The target was UPF0102 protein COU75_02445 from Candidatus Peregrinibacteria, possibly a single domain of it.

Target sequence: MNHISVGKHGEALAVAYLRGIDYKIYRRNIRLGRDEIDIIAYDTIQRTLVFVEVKTRSRFDADFLPALGLTPRKKRALKRAAWKWMKDHEYDAPWRIDGIFVIGSKVFRHIRQMQ

Starting minibinder sequence: MEEDENVFLDEMPLEKNGKKYKAYFFMPENPEDYKPDDIVRVIITLFPEDEEEEEEFADYYKGTMDVKKKDLNDEVLEEFAKKSLEEWLKKQ

Predicted structure:
Amino acid sequence: MNHISVGKHGEALAVAYLRGIDYKIYRRNIRLGRDEIDIIAYDTIQRTLVFVEVKTRSRFDADFLPALGLTPRKKRALKRAAWKWMKDHEYDAPWRIDGIFVIGSKVFRHIRQMQ
Amino acid sequence: MEEDENVFLDEMPLEKNGKKYKAYFFMPENPEDYKPDDIVRVIITLFPEDEEEEEEFADYYKGTMDVKKKDLNDEVLEEFAKKSLEEWLKKQ
């Protein structure tokens, strides 16, 4: 039986968590040219399309800060991919980018509106 | 920018009528805010183990349970998952 990679397990946890807080999952693991989107979801409470980046670490490092997981270059790449997806699907309503940071199998953080 | 801290408690497989499911348990609040006798809310999400990634708006179950922090253990989570699956399948 094959082990699930840390990244795949982190994404599975993120999907389960998002569903637990009333997000609907549109798509997962979308590639748009050279850009990638981990999860596209809909926040049913805020009525907002959400592009989610999932970052996974095997353990907590005292110097690890979840907010530092997205460089300006990564943020621009996510915005570019989000724009292309919304254009291709003719979506013109509220949207945002969120981060979900998984540390080990037990603790994580959800940061809303990273753009 | 808004930030939430969450605790993933556990995950477990379930099987009923030849079909496999996966349960995930979370506490959406800071665990350090609770004393042993405090009531905590546990959230379960439950869906088929082999759910396809491309399926938009795939069906799933969400439920909650209130329990004392000190009473939270694997047996309680397993019972919660079994009851949740029964409830979900009854609605179908």
């Amino acid at each position: 039986m094959n082990h699930i990679s840390v990244g795949k397990h982190g994404e599975a946890l993120a999907v389960a968590y998002l569903r637990g807080i009333d997000y609907k999952i549109y798509r997962r693991n979308i590639r748009l040219g050279r850009d990638e989107i981990d999860i596209i979801a809909y926040d049913t409470i805020q009525r907002t399309l959400v592009f989610v980046e999932v970052k996974t670490r095997s353990r907590f490092d005292a110097d690890f800060l979840p907010a530092l997981g997205l460089t300006p270059r990564k943020k621009r790449a996510l915005k570019r991919a989000a724009w292309k997806w919304m254009k291709d699907h003719e979506y013109d309503a509220p949207w945002r980018i969120d981060g979900i940071f998984v540390i080990g199998s037990k603790v994580f953080r959800h940061i809303r509106q990273m753009q | 920018m808004e930030e939430d801290e969450n605790v993933f408690l556990d995950e477990m497989p379930l099987e009923k009528n030849g079909k496999k499911y996966k349960a995930y348990f979370f506490m959406p609040e800071n665990p350090e805010d609770y004393k042993p006798d405090d009531i905590v809310r546990v959230i379960i999400t439950l869906f088929p183990e082999d759910e396809e990634e491309e399926e938009e708006f795939a069906d799933y179950y969400k439920g909650t349970m209130d329990v004392k922090k000190k009473d939270l253990n694997d047996e309680v989570l397993e019972e919660f998952a079994k009851k949740s699956l029964e409830e979900w399948l009854k609605k179908q």

All structures and binding effects here were computed, and only experiments could confirm them.

## Trial 1: V67I

Swapped into the starting sequence, V67I boosted predicted binding. Neither valine nor the larger isoleucine made steady target contact from this spot in the binder's fourth strand, so any benefit was probably indirect. Elsewhere, binder Glu5 settled against target Val107, while binder Phe8 left target Ser105. This variant became the parent sequence.

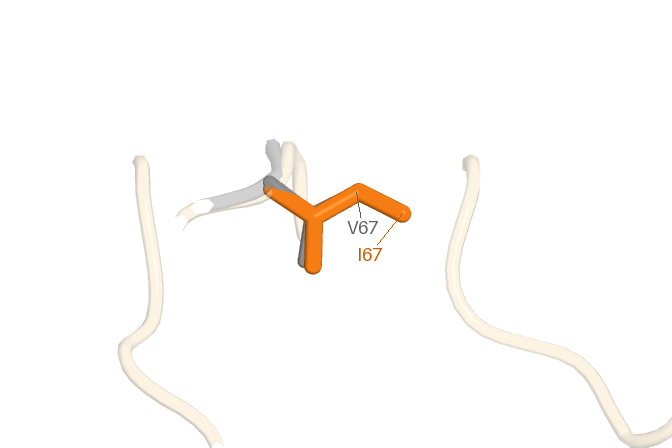
V67I, with no target residue near enough to draw; close-ups show the old side chain in gray, the new in orange and target residues in blue. These views use one predicted model apiece and draw its polar contacts as dashes; the text goes by what most predictions agree on, which may be fewer bonds.

## Trial 2: E87K

Owing to E87K, the modelled complex weakened sharply. This charge reversal lay in the binder's helix, where neither residue engaged the target. Yet binder Phe8 and Phe26 both lost their packing against target Phe108, and binder Glu5 left target Val107. The contacts did not reveal how the effect travelled so far.

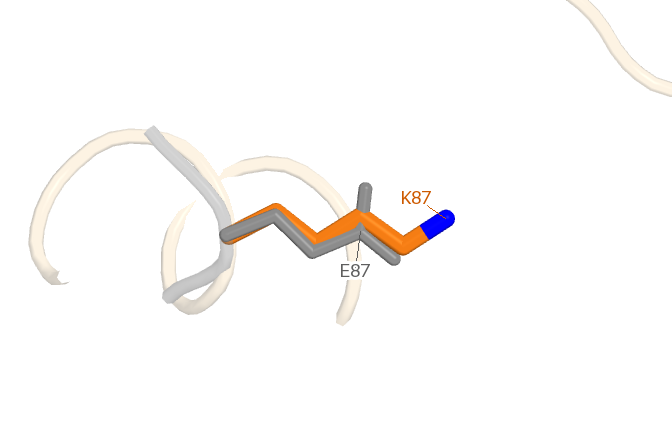
E87K, with no target residue in range.

## Trial 3: Y24F

With Y24F, predicted affinity worsened. In the binder's second strand, phenylalanine covered target Leu13 and Ala16 just as tyrosine had, so nothing local explained why removing the hydroxyl mattered. Farther off, a few packing contacts appeared, but binder Glu2 lost its backbone hydrogen bond to target Arg112, and binder Glu3 its salt bridge to target Arg109.

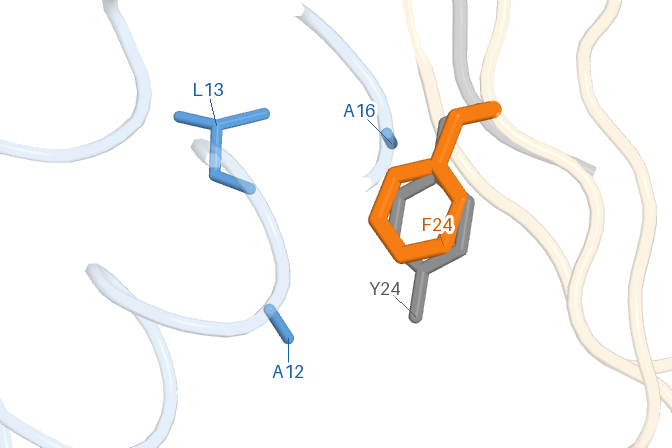
Y24F beside target Ala12, Leu13 and Ala16.

## Trial 4: E55D

Relative to the parent sequence, E55D seemed to disfavor complex formation in the prediction. Neither acid had a steady target partner at this binder loop position. However, nearby binder Glu53 let go of target Arg28 and Asn29, suggesting that the shorter side chain had altered how the loop sat.

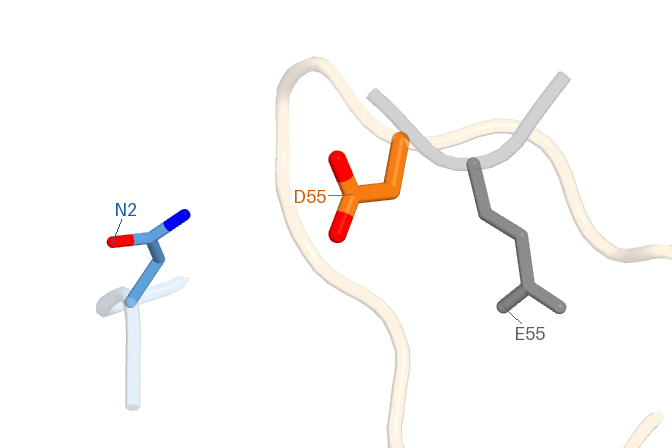
E55D near target Asn2, with the old binder laid onto the new pose.

## Trial 5: E56R

Per the model, binding after E56R moved steeply downward. Glu56, in the same binder loop, had rested against target Arg27, but the arginine variant could not be placed reliably on the target. Putting a positive charge beside target Arg27 and Arg28 plausibly caused repulsion.

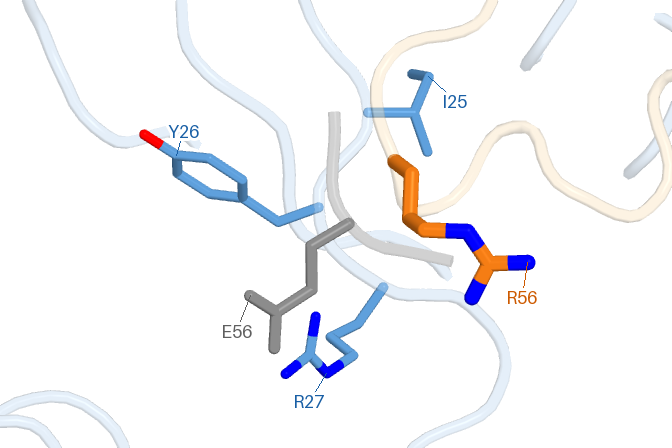
E56R with target Ile25, Tyr26 and Arg27.

## Trial 6: F8L

Introduced into the parent sequence, F8L strengthened predicted binding. Phe8, in the binder's first strand, had packed against target Leu13, Lys106 and Phe108, with a backbone hydrogen bond to Lys106. Leucine gave up Phe108 and kept the rest. Perhaps a smaller, more flexible hydrophobic group fitted more comfortably between the target's helix and strand. F8L joined V67I in the parent sequence.

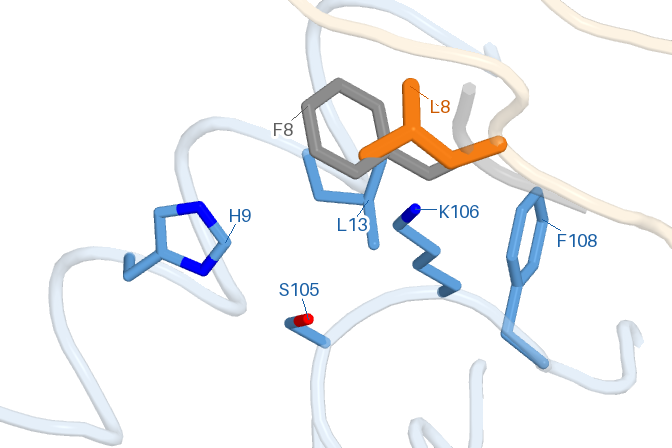
F8L among target His9, Leu13, Ser105, Lys106 and Phe108.

## Trial 7: E53Y

With E53Y, the computed complex became much weaker. From the binder's loop, Glu53 had formed a salt bridge with target Lys8, packed against target Arg28 and hydrogen-bonded to target Asn29. With tyrosine, the binder's position became uncertain. Losing a negative charge in such basic surroundings was a likely cause.

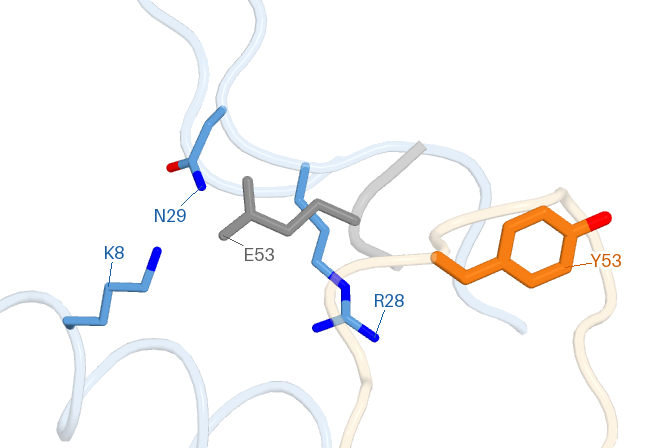
E53Y laid onto the earlier pose, near target Lys8, Arg28 and Asn29.

## Trial 8: E3D

For E3D, predicted affinity fell substantially. In the binder's first strand, aspartate retained both the salt bridge to target Arg109 and the packing on target Ile111. The losses were remote: binder Glu53 parted from target Lys8 and Asn29, and binder Glu56 from target Arg27. A shorter reach may have shifted the whole binder, though the local contacts offered no explanation.

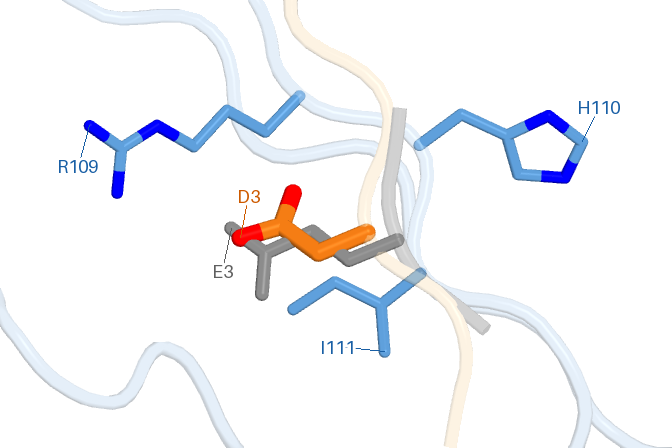
E3D alongside target Arg109, His110 and Ile111.

## Trial 9: F47W

Compared with the parent sequence, F47W appeared strongly to disfavor the modelled complex. Phe47, in the binder's third strand, had lain against Ala16 and Arg19 on the target's helix. No dependable binding arrangement emerged with tryptophan, whose double ring was probably too large for that space.

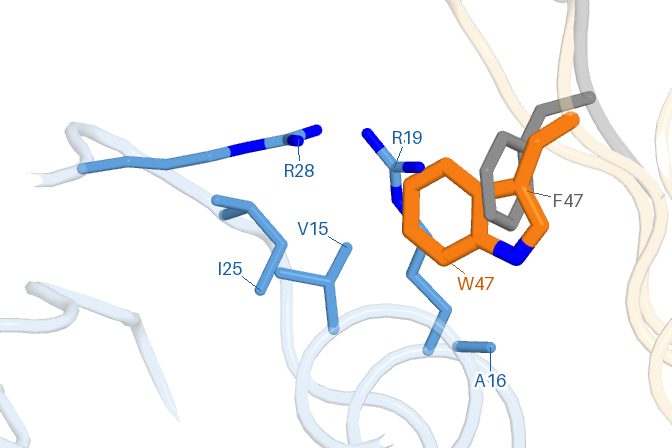
F47W laid onto the earlier pose, amid target Val15, Ala16, Arg19, Ile25 and Arg28.

## Trial 10: K62D

According to the model, binding dropped far after K62D. Lys62, in the binder's fourth strand, had packed on target Gly20, hydrogen-bonded to its backbone and made a salt bridge with target Asp22. The variant's placement was unreliable. Aspartate could not donate that hydrogen bond, and presumably turned the attraction to Asp22 into repulsion.

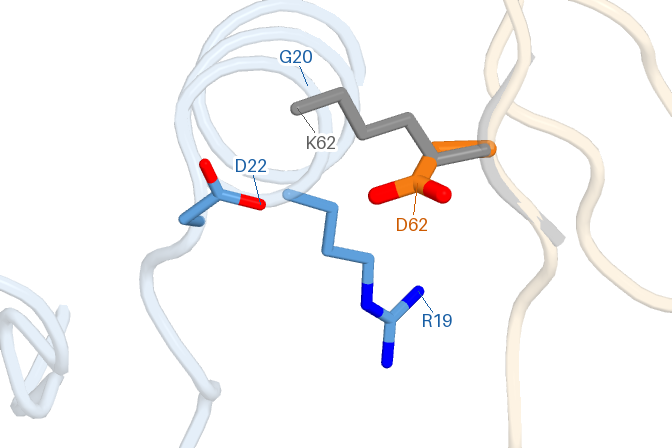
K62D laid onto the earlier pose, by target Arg19, Gly20 and Asp22.

## Trial 11: E53Q

Swapped into the parent sequence, E53Q impaired predicted binding. Glutamine held none of glutamate's contacts with target Lys8, Arg28 and Asn29, and binder Glu51 also lost its salt bridges to target Arg19 and Arg28. Since glutamine is nearly the same shape as glutamate, this pointed to charge as the requirement, with bulk perhaps adding to tyrosine's larger penalty.

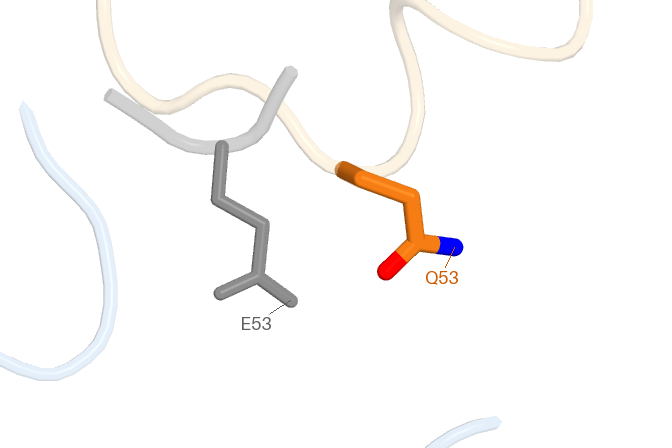
E53Q, with the old binder laid onto the new pose and no target residue in range.

## Trial 12: N6H

Owing to N6H, the modelled complex strengthened. Like asparagine, histidine in the binder's first strand packed on target Tyr17 and made a backbone hydrogen bond to target Phe108, although it no longer packed against the latter. Binder Asp4 gained a hydrogen bond to target Tyr17 and binder Tyr24 gained packing on target Leu13, while a few other contacts with that helix lapsed. The imidazole ring may have been a better partner for Tyr17. The parent sequence now carried N6H/F8L/V67I.

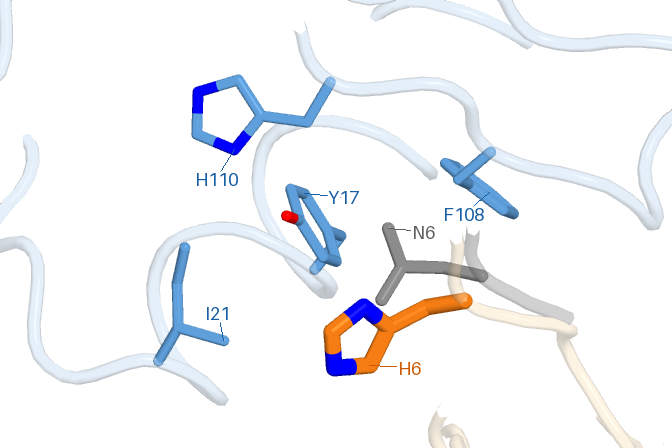
N6H with target Tyr17, Ile21, Phe108 and His110.

## Trial 13: E5P

With E5P, predicted affinity worsened greatly. Binder Glu5 had packed on target Val107 and Arg109, whereas proline only grazed target Val107 and Phe108. Binder His6 and Leu8 found new backbone partners in target Val107 and Ser105, while binder Glu2 lost its backbone bond to target Arg112. Proline has a constrained backbone and no amide hydrogen, so it probably distorted the pairing between the two strands.

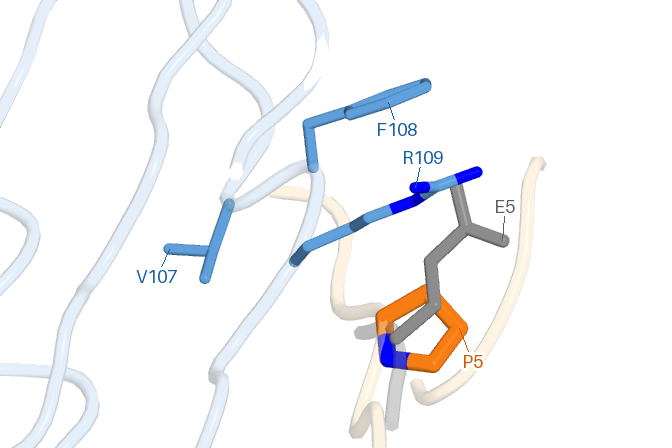
E5P opposite target Val107, Phe108 and Arg109.

## Trial 14: R41K

Relative to the parent sequence, R41K seemed to leave computed complex formation about the same. The positive charge in the binder's third strand was preserved, and neither residue touched the target consistently. Binder Glu2 lost its packing on target Arg112 at little apparent cost. The substitution was not kept.

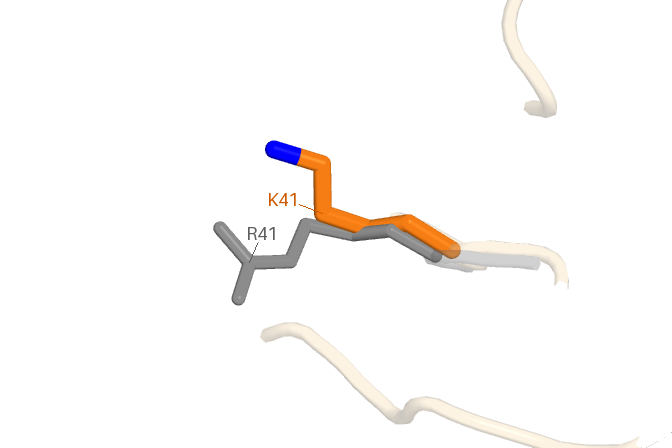
R41K, with no target residue close enough to show.

## Trial 15: E51Q

Per the model, binding after E51Q moved downward. In the binder's loop, Glu51's salt bridge to target Arg19 became a hydrogen bond from a neutral amide, usually a weaker attraction. Binder Glu56 also lost its hydrogen bond to target Tyr26, and binder Phe57 its packing on target Ile25, suggesting that the charge had helped anchor the loop.

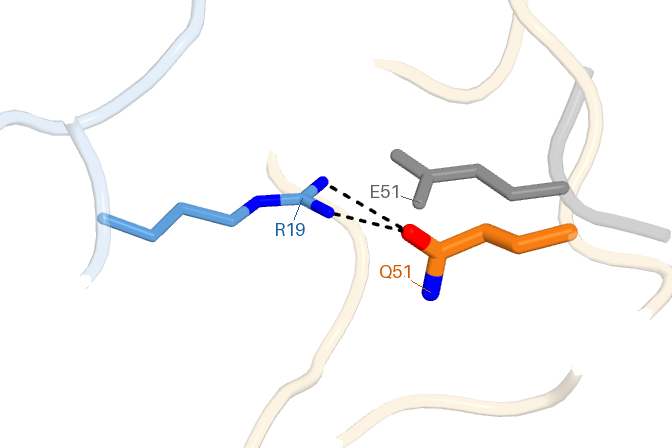
E51Q next to target Arg19.

## Trial 16: E54N

Placed in the parent sequence, E54N did not appreciably alter predicted binding. Both side chains merely brushed target Arg27, which may explain why this charge in the binder's loop was dispensable. Elsewhere, binder Glu11 lost its hydrogen bond to target His9. The parent sequence stayed unchanged.

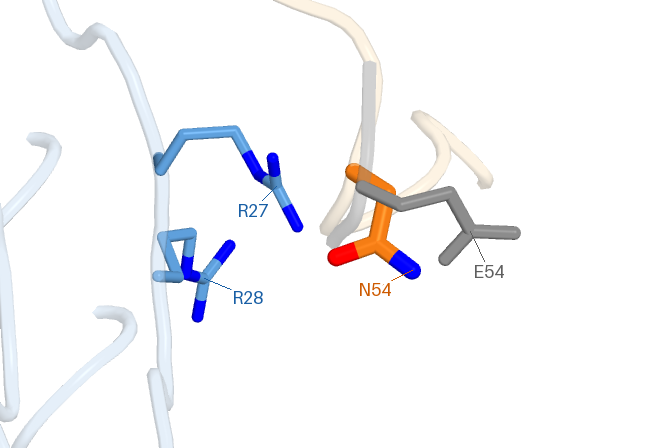
E54N near target Arg27 and Arg28.

## Trial 17: E55D

With E55D, this time on the N6H/F8L/V67I background, the modelled complex weakened severely. Binder Glu55 had only skimmed target Tyr26, and aspartate only skimmed target Arg19. Binder Glu5 gained a salt bridge to target Arg109, but binder Glu53 lost its own to target Lys8, and binder Asp4 lost its hydrogen bond to target Tyr17. On both backgrounds, then, aspartate cost Glu53 a contact or more, consistent with an effect on loop shape.

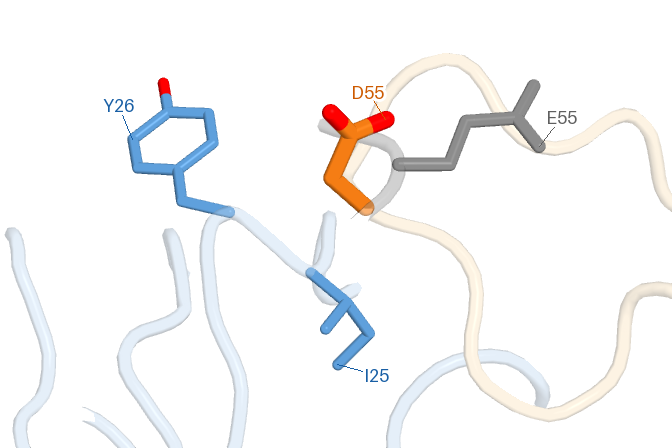
E55D with target Ile25 and Tyr26.

## What the predictions favored

The best design overall carried N6H/F8L/V67I. It was predicted to bind far better than the starting sequence, with a confidently modelled interface.

Final sequence: MEEDEHVLLDEMPLEKNGKKYKAYFFMPENPEDYKPDDIVRVIITLFPEDEEEEEEFADYYKGTMDIKKKDLNDEVLEEFAKKSLEEWLKKQ

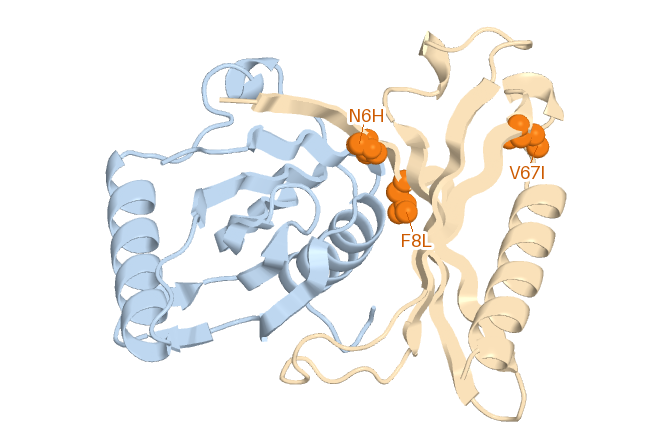
The whole final complex, with the target in pale blue, the binder in pale orange and the side chains that differ from the start as orange spheres.

The predictions favored a binder whose first strand paired with the target's strand from Lys106 to Arg112, through backbone bonds at binder positions 2, 4, 6 and 8. They preferred glutamate at 3 and 5, histidine at 6 against target Tyr17, and leucine at 8. Binder Tyr24, Phe26 and Phe47 covered the target's helix around Ala16, with tyrosine preferred to phenylalanine at 24 and phenylalanine to tryptophan at 47.

They also favored matched charges: binder Glu51, Glu53 and Glu56 facing target Arg19, Lys8 and Arg27, respectively, and binder Lys62 facing target Asp22. Beside those acids, binder Phe57 held the target's strand at Ile25. Binder positions 41 and 54 tolerated the substitutions tried, and isoleucine at 67 helped without steady target contact.

The changes to avoid, on these predictions, were neutralizing or reversing the paired charges, putting proline in the pairing strand, shortening binder Glu3 or Glu55 to aspartate, and reversing the charge of binder Glu87, despite its distance from the interface.